The starting design was an antibody Fv modelled against the ICEBs1 excisionase from Erysipelotrichaceae. Every structure and outcome described here came from computational prediction, and none was measured in an assay.

Target sequence: MEESIMLITVDEIMTLFGISRSSAYRIISDLNQSLKEKGYRTVQGKTSRKFFYENYYIHNTEVSHHVSV

Starting design: VH: QVQLQQSGPRLVRPSQTLSLTCAISGDSVSKTLLDWSWIRQSPSRGLEWLGRTYYSVKWSNDYAVSVKSRITVNPDTSRNQFTLQLNSVTPEDTALYYCARLSARLSPAAFDYWGQGTLVTVSS VL: QSALTQPASVSGSPGQSITISCTGTSSDVGLYDEVSWYQQHPDKAPKVLLYDVSKRPSGVSSRFSGSKSGNTASLTISGLQAEDQADYHCSSLAKNFLLVFGGGTKLTVL

The two are predicted to dock like this:
């Protein structure tokens, strides 16, 4: 399976939410810390696409609509 | 419209705990991509960020090094508010205390809403 | 001691341009492009003027502009007006996603 399907990058999060690179890195850092606590291995600068959408995308509908332009 | 309304005592004695509350209307304390902070201002120190609470995967806190050993910032989701607890205060903690929201969204990535301010005096 | 250094005061005449500096380190101002500026009139809470070094929120005049070079950010106010007389504060994202403020600058319009 392609890694782009399973992982989401800093740049994708920046685009999706219309936020800064530092804010996107903090989101990735928070998600990856939680994944490490659950015993998963993590990749710097990327995080689980599934886990990201479970925790952020649905709860931030306003930001999602803005990014979809 | 987002509004932040502060409450709490204005006089606290040395060695006691300073407690302030910030009630939120027009928004939710548990909304992601938002940080809920306490900031204080004094003539000698200017503005000083003290700490924050925010929800991501879980509730998280970050505190300024200068107060880290004495500070707690807690959300209260049932009342849609957040609190400051600063232990073991001294007269050097006398300041005007603000609560403020920081948003990571497109429209400003900075403290965009502030409470009205509470002047807290620490004195015998 | 504030974490970021600003001049204590600056002054200018109506119609002139002035610049306020905000100097930090490679662990804050020099680390990210996450510097913000606030205007504060007497007895009021600060109001954001700029974020991400140079971006203006809706409703902020284009007379306010910002830049950054190395560890120093700058706020420039062009076409100075009497209503610009206020305190100005900078802030920066710092290492470990902490936040730091400058000591503040009092602007007097003469």
């Amino acid at each position: 399976m392609e890694e782009s399907i399973m992982l989401i990058t800093v740049d994708e999060i920046m685009t999706l939410f219309g936020i800064s690179r530092s804010s996107a890195y903090r989101i990735i850092s928070d998600l990856n810390q939680s994944l490490k606590e659950k015993g998963y291995r993590t990749v710097q600068g990327k995080t689980s696409r599934k886990f990201f959408y479970e925790n952020y995308y649905i709860h931030n509908t306003e930001v999602s609509h803005h990014v979809s332009v | 419209q987002v509004q932040l309304q502060q409450s709490g005592p204005r006089l606290v004695r040395p060695s006691q705990t300073l407690s302030l509350t910030c009630a939120i209307s027009g928004d939710s304390v548990s909304k992601t991509l938002l940080d809920w902070s306490w900031i204080r201002q004094s003539p000698s120190r200017g503005l000083e960020w003290l700490g924050r609470t925010y929800y991501s995967v879980k509730w998280s806190n970050d505190y300024a090094v200068s107060v880290k050993s004495r500070i707690t910032v807690n959300p209260d989701t049932s009342r849609n508010q957040f609190t400051l607890q600063l232990n073991s205060v001294t007269p050097e903690d006398t300041a005007l205390y603000y609560c403020a929201r920081l948003s990571a969204r497109l429209s400003p990535a900075a403290f965009d809403y502030w409470g009205q301010g509470t002047l807290v005096t620490v004195s015998s | 001691q504030s974490a970021l250094t600003q001049p204590a005061s600056v002054s200018g005449s109506p119609g002139q341009s002035i610049t306020i500096s905000c100097t930090g380190t490679s662990s804050d101002v020099g680390l990210y492009d996450e510097v913000s500026w606030y205007q504060q009139h007497p007895d009021k809470a600060p109001k954001v003027l700029l974020y991400d070094v140079s971006k203006r929120p809706s409703g902020v005049s284009s007379r306010f502009s910002g830049s950054k070079s190395g560890n120093t950010a700058s706020l420039t106010i062009s076409g100075l007006q009497a209503e610009d007389q206020a305190d100005y504060h900078c802030s920066s994202l710092a290492k470990n996603f902490l936040l730091v403020f400058g000591g503040g600058t009092k602007l007097t319009v003469l």

Heavy- and light-chain residues carry the prefixes H: and L:, and target residues have no prefix. Numbering is sequential along each chain and follows no antibody scheme.

The Fv sat against a largely helical surface. In CDR-H1, H:L33 lay against F17 and I27, H:T32 rested on Y56, and salt bridges joined H:K31 to E62 and H:D35 to R26. In CDR-H2, H:Y54 lay along R26 and hydrogen-bonded to D30, while H:R52 held its positive charge near that of R26. Further along, H:S56 touched D30, H:V57 nestled among L31, S34 and F51, and H:K58 paired with E37. From the light chain, L:Y32 met S22, L:E34 hydrogen-bonded to S20 and S22, and L:F97 leaned on R26.

## Design 1: H:Y54Q and H:A104Y

Glutamine replaced the tyrosine that contacted R26 and D30, while tyrosine replaced a CDR-H3 alanine that only grazed I19 and S23. The pair was predicted to bind worse than the starting design and was dropped. No reliable pose emerged. Losing the ring at H:54 or adding bulk at H:104 could have been responsible.

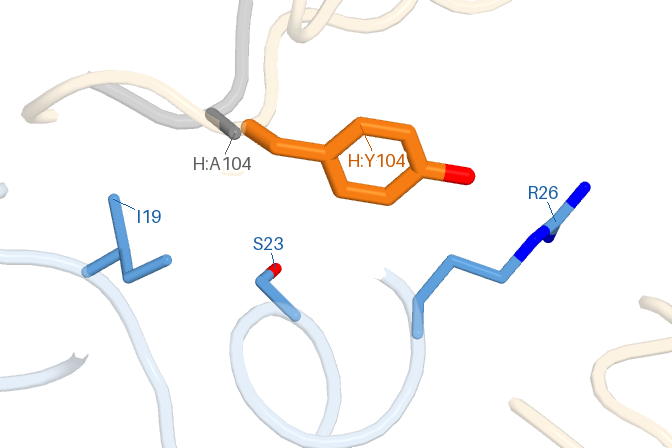
H:A104Y is shown with I19, S23 and R26, with the old side chain gray, the new one orange and target residues blue, as in all close-ups. Only one of the repeated predictions is pictured each time, with dashes for its possible hydrogen bonds; a bond that most other predictions lack is treated as absent in the text.

## Design 2: H:Y54F

This substitution kept the ring that lay along R26 and removed the hydroxyl available to D30. Computed binding went down, and the starting design stayed in place. Although the variant could not be positioned with confidence, the two side chains differ only by that hydroxyl, which suggests that the hydrogen bond to D30 mattered.

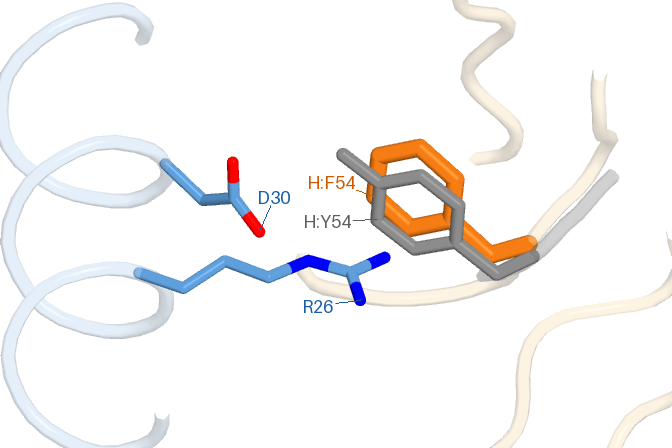
H:Y54F is shown with R26 and D30.

## Design 3: H:P108L

Leucine replaced a CDR-H3 proline that had no consistent contact with the target. The design came out ahead in the prediction and became the best design so far. The pose shifted, and H:L108 settled against S22, S23 and R26. The backbone of H:A104 also gained a hydrogen bond to S23, and H:R105 reached I19. Leucine extends further than proline and leaves the backbone freer, and either property may have helped the loop meet the helix.

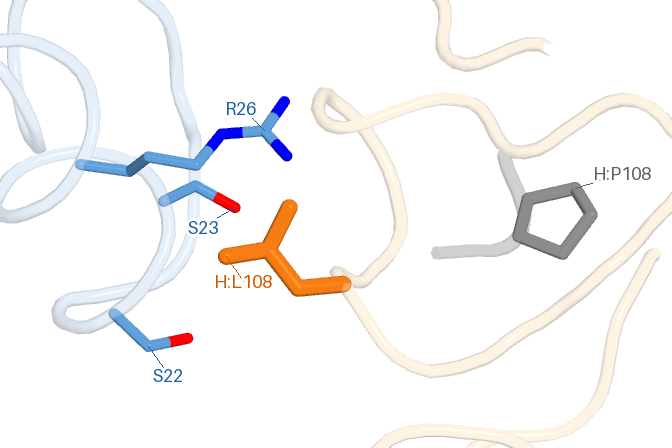
H:P108L is shown with S22, S23 and R26, with the old binder superimposed on the new pose.

## Design 4: H:L33I and H:S56D

The leucine against F17 and I27 became isoleucine, and the serine touching D30 became aspartate. This variant was expected to be a much weaker binder than design 3, and neither substitution was kept. Its pose was uncertain. Isoleucine branches closer to the backbone and may have fitted the hydrophobic patch poorly, while aspartate may have been repelled by D30, but the effects could not be separated.

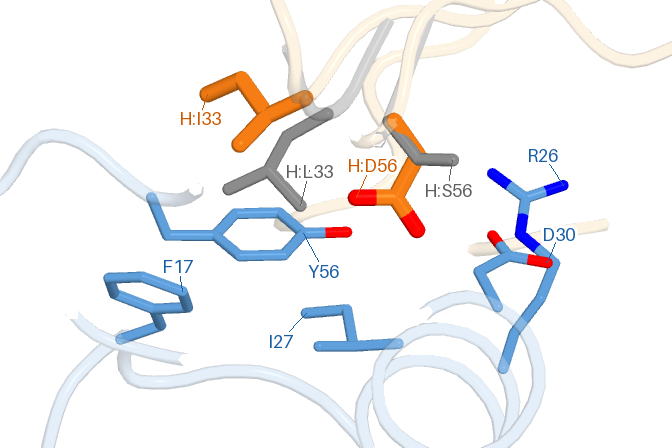
H:S56D and H:L33I are shown with F17, R26, I27, D30 and Y56, with the variant superimposed on the earlier design's pose.

## Design 5: H:S107H

Histidine took the place of a CDR-H3 serine that brushed S23. The substitution was predicted to be harmful and was set aside. The histidine found no lasting partner, the H:A104 backbone lost its hydrogen bond to S23, and H:L108 came away from S22 and S23. The larger side chain probably disturbed the seating of its neighbours.

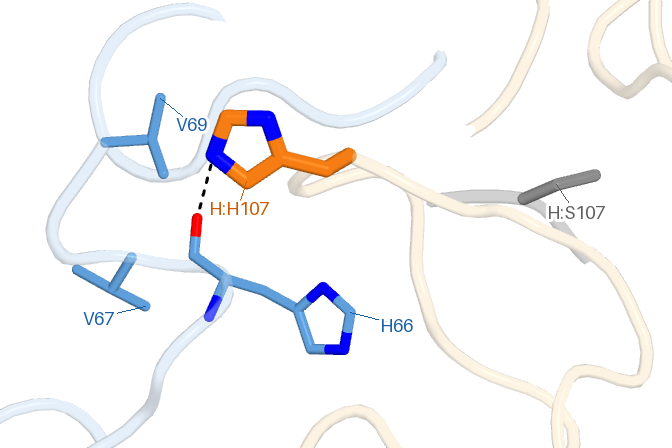
H:S107H is shown with target residues H66, V67 and V69, with the old binder superimposed on the new pose.

## Design 6: H:A104L

The alanine whose backbone hydrogen-bonded to S23 was changed to leucine. Computed binding went up relative to design 3, and the substitution was carried forward with H:P108L. In a shifted pose, H:L104 fitted against S23, R26 and I27. It plausibly covered nonpolar surface, on I27 and the aliphatic stem of R26, that a methyl group could not reach.

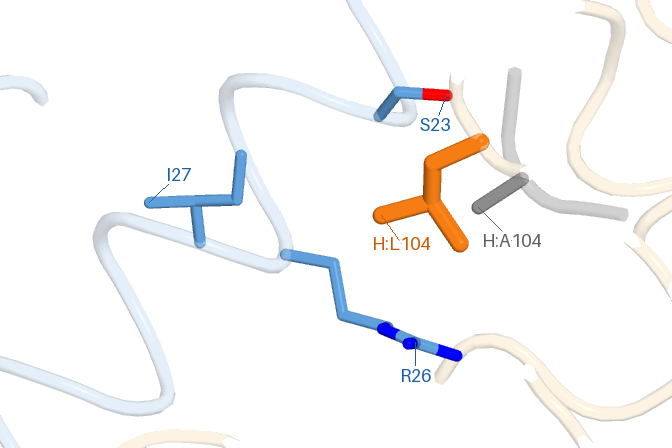
H:A104L is shown with S23, R26 and I27.

## Design 7: L:D52L

In CDR-L2, an aspartate in marginal contact with S20 became leucine. Predicted binding was essentially unchanged, so design 6 remained the best design so far. The leucine did not engage the target, consistent with a peripheral position. Elsewhere, H:L33 lost contact with I27 and Y56 at no evident cost.

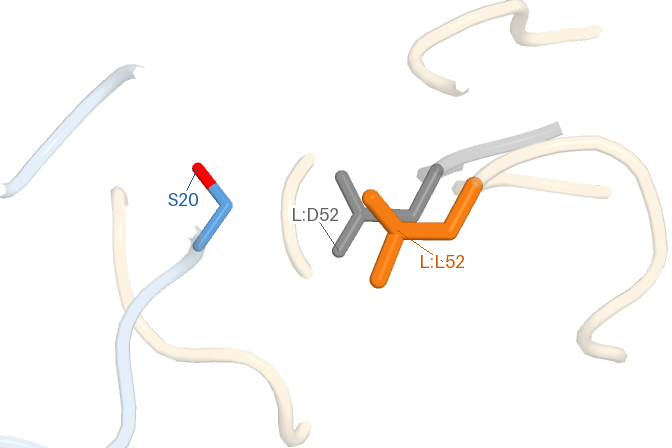
L:D52L is shown with S20.

## Design 8: H:D35H

Histidine replaced the aspartate that formed a salt bridge with R26. The design came out far behind in the prediction, and the aspartate was retained. H:H35 still lay against R26, which now formed a salt bridge with H:D62, but H:L33 parted from I27 and H:L104 from R26. A mostly neutral ring apparently could not stand in for the negative charge at H:35, even with another acid pairing with the arginine.

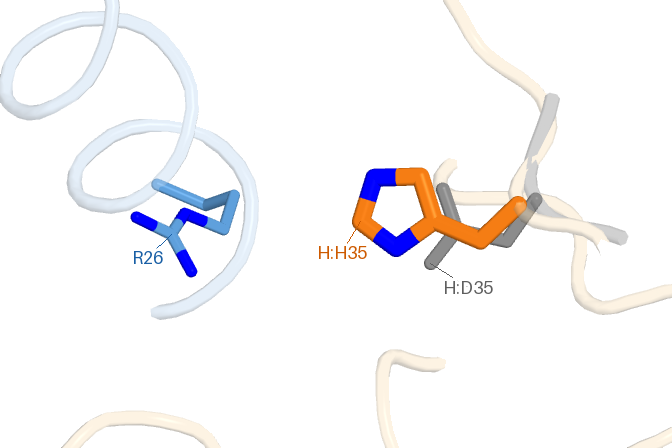
H:D35H is shown with R26.

## Design 9: L:Y32H

The CDR-L1 tyrosine resting on S22 became histidine. This variant was predicted to bind better than design 6 and became the best design so far. L:H32 hydrogen-bonded to S22, while L:E34 lost its close packing against that serine. The smaller ring, whose nitrogens can donate or accept a hydrogen bond, probably suited this small polar residue better.

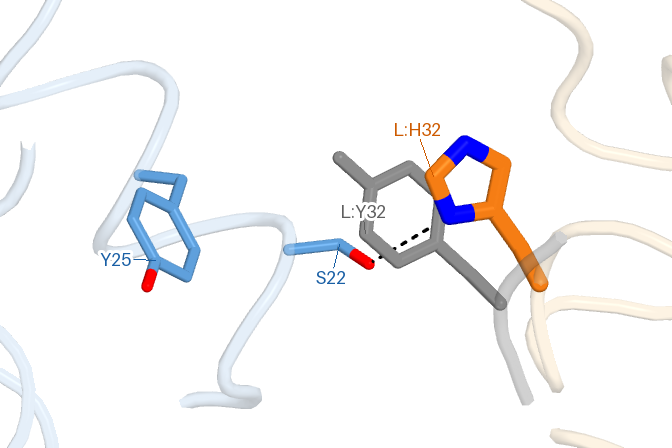
L:Y32H is shown with S22 and Y25.

## Design 10: H:L33R

Arginine replaced the leucine that now lay among F17, I27 and Y56. Computed binding went down sharply, and the substitution was rejected. No dependable pose was obtained, but a long, charged side chain would likely be costly to bury among these aromatic and aliphatic residues.

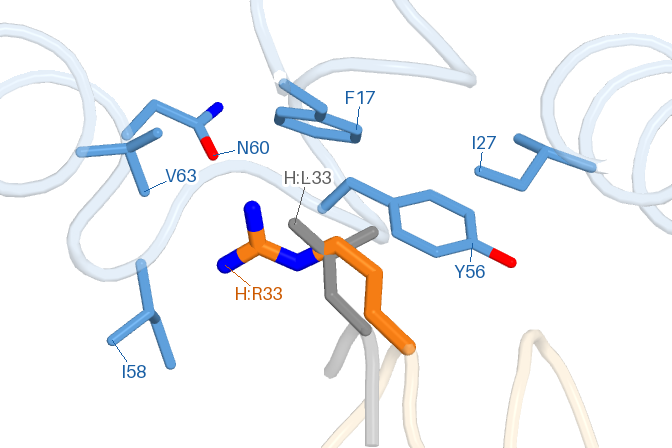
H:L33R is shown with F17, I27, Y56, I58, N60 and V63.

## Design 11: L:F97N

The CDR-L3 phenylalanine leaning on R26 was exchanged for asparagine. The result was expected to be a weaker binder than design 9 and was not kept. L:N97 made only glancing contact with R26. An aromatic ring offers a broad face for an arginine to lie against, which the short amide presumably could not supply.

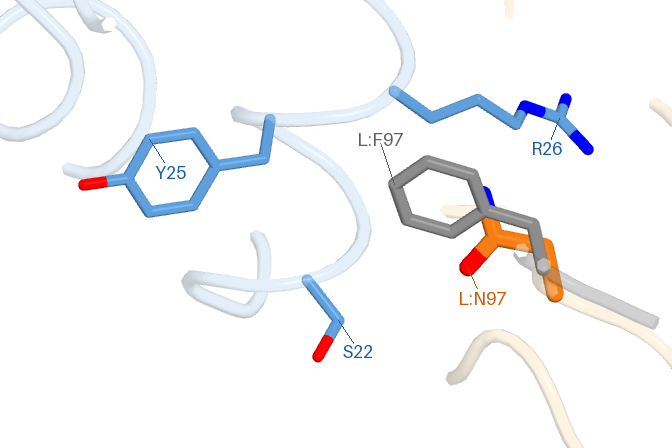
L:F97N is shown with S22, Y25 and R26.

## Design 12: H:D112E

A CDR-H3 aspartate with no persistent target contact was lengthened to glutamate. The substitution was predicted to be harmless but brought no gain, so design 9 stood. Glutamate likewise stayed clear of the target, and keeping the same charge outside the interface probably altered little.

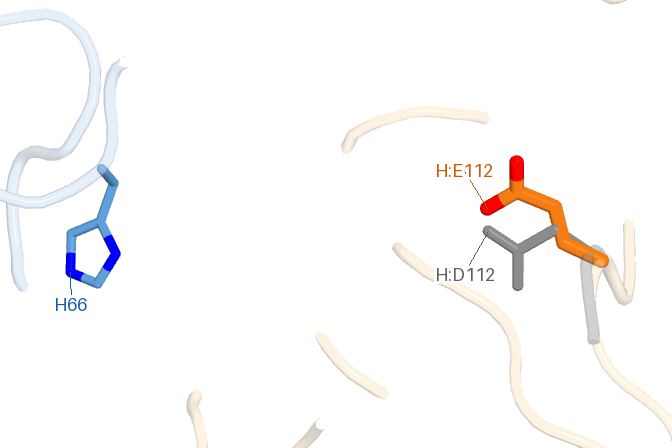
H:D112E is shown with target residue H66.

## Design 13: H:L33V

Valine replaced the leucine contacting F17, I27 and Y56. The variant was predicted to bind much worse, and leucine stayed. H:V33 touched Y56 but no longer reached F17 or I27. Together with the arginine variant, this suggested that the site needed both a nonpolar side chain and the length and shape of leucine.

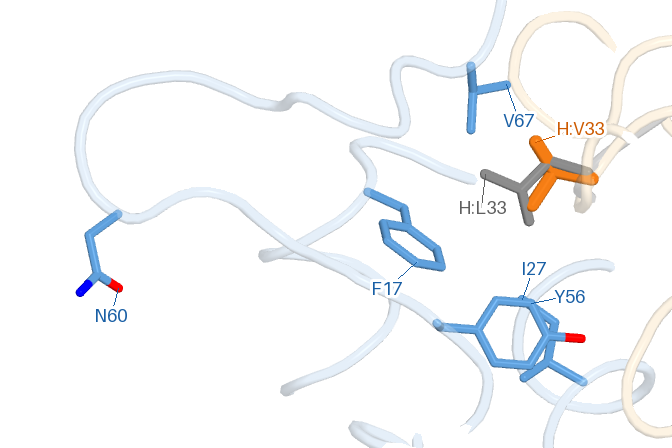
H:L33V is shown with F17, I27, Y56, N60 and V67.

## Design 14: H:R105Y

Tyrosine replaced a CDR-H3 arginine that hydrogen-bonded to the backbone of F17 and E62 and lay against T61 and E62. The design came out about level with design 9 in the prediction and was not adopted. H:Y105 rested against F17 and the target's H66. Aromatic packing may have offset the lost hydrogen bonds, or neither arrangement contributed much.

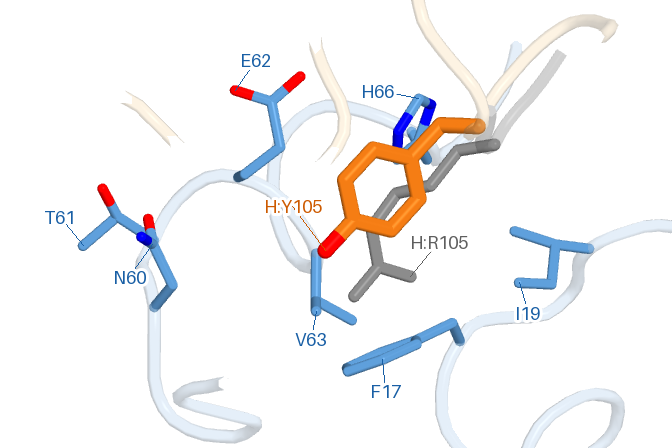
H:R105Y is shown with target residues F17, I19, N60, T61, E62, V63 and H66.

## Design 15: H:R52Q

The arginine lying close to the similarly charged R26 became a neutral glutamine. Computed binding went down, so the arginine was kept. H:Q52 only skimmed R26. The contacts did not explain this result, since removing a like charge would ordinarily relieve repulsion.

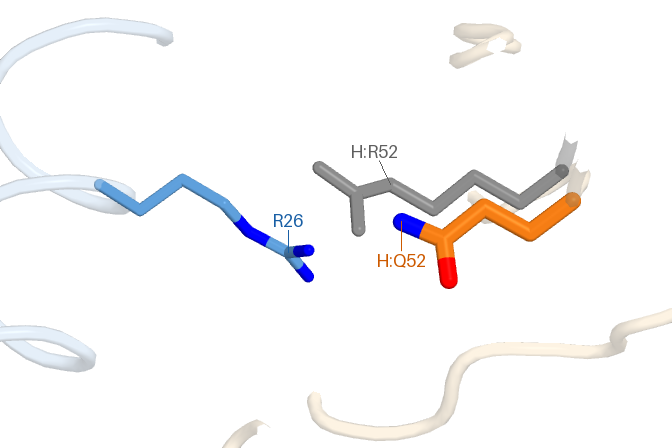
H:R52Q is shown with R26.

## Design 16: H:T32L and H:S60L

Leucines replaced H:T32, which rested on Y56 and hydrogen-bonded to N60, and H:S60, a CDR-H2 residue without a regular target contact. The variant was expected to be a stronger binder than design 9, and both substitutions were kept. H:L32 stayed against Y56 without the bond to N60, and H:L60 reached D30. In addition, H:S56 gained a hydrogen bond to Y56, while H:L33 lost touch with I27. Broader nonpolar contact with Y56, added packing at D30 or the new hydrogen bond may have helped, but neither substitution was tested alone.

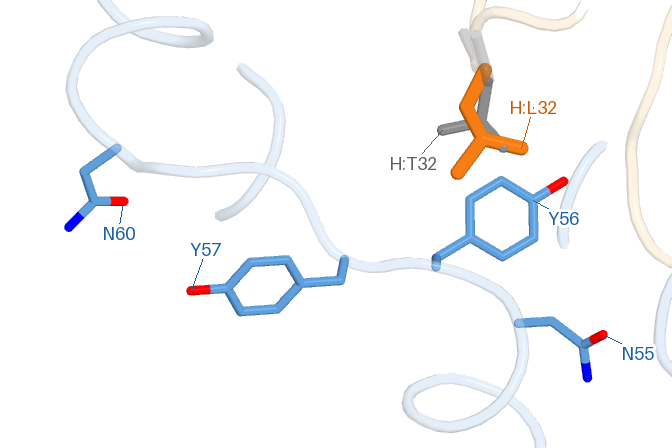
H:T32L is shown with N55, Y56, Y57 and N60.

## Design 17: H:R52Y and H:L104S

Tyrosine replaced the arginine near R26, and serine replaced the leucine lying against S23 and I27. In the prediction, the pair came out far behind design 16 and was discarded. H:Y52 hydrogen-bonded to R26, but H:S104 merely brushed I19, S20 and S23, and H:L33 came away from Y56. Both substitutions may have contributed, since a small residue at H:104 and a replacement for H:R52 had each been less favourable before.

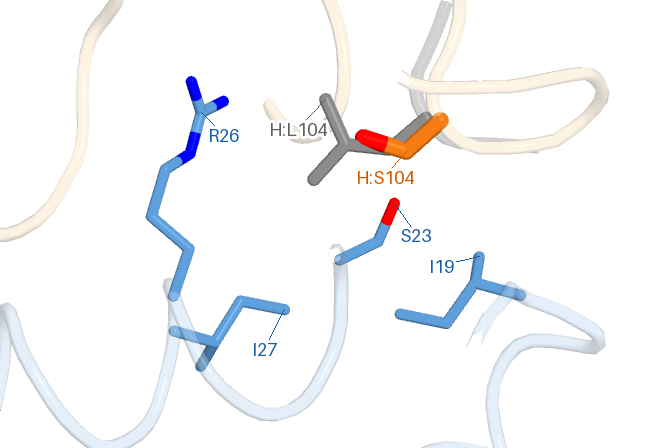
H:L104S is shown with I19, S23, R26 and I27.

## The best design and what the target favours

Design 16 was the best of the series. It carried H:T32L, H:S60L, H:A104L, H:P108L and L:Y32H, had a confidently modelled interface, and was predicted to bind far better than the starting design.

Final design: VH: QVQLQQSGPRLVRPSQTLSLTCAISGDSVSKLLLDWSWIRQSPSRGLEWLGRTYYSVKWLNDYAVSVKSRITVNPDTSRNQFTLQLNSVTPEDTALYYCARLSLRLSLAAFDYWGQGTLVTVSS VL: QSALTQPASVSGSPGQSITISCTGTSSDVGLHDEVSWYQQHPDKAPKVLLYDVSKRPSGVSSRFSGSKSGNTASLTISGLQAEDQADYHCSSLAKNFLLVFGGGTKLTVL

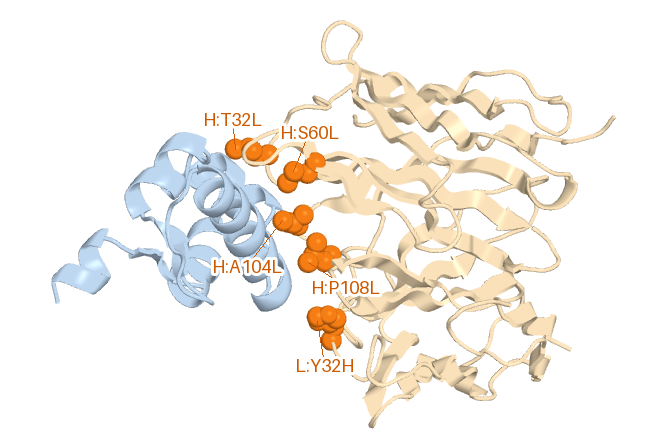
The whole final complex is shown with the target pale blue, the binder pale orange and the side chains that differ from the start as orange spheres.

The predictions favour a binder that surrounds R26 with an acid at H:35 and aromatic rings at H:54 and L:97. At H:54 they prefer tyrosine, whose hydroxyl can bond to D30. They also favour leucine at H:33 against F17 and Y56, at H:104 against S23 and I27, and at H:108 against S22 and S23. Leucines at H:32 and H:60 are supported only as a pair. Near S22, a hydrogen-bonding histidine at L:32 is preferred to tyrosine. The polar contacts of L:E34, the packing of H:V57 and the salt bridge from H:K58 to E37 appeared in both the starting and final interfaces, although no substitution tested them.

The predictions argue most strongly against shortening or charging H:L33 and against giving up the acid at H:35. They also disfavour a small amide at L:97, a bulky histidine at H:107, and replacing H:R52 merely because it lies near another positive charge. An acid at H:56, beside D30, is suspect but was never tested alone. The substitutions tried at L:52, H:105 and H:112 made little difference to computed binding.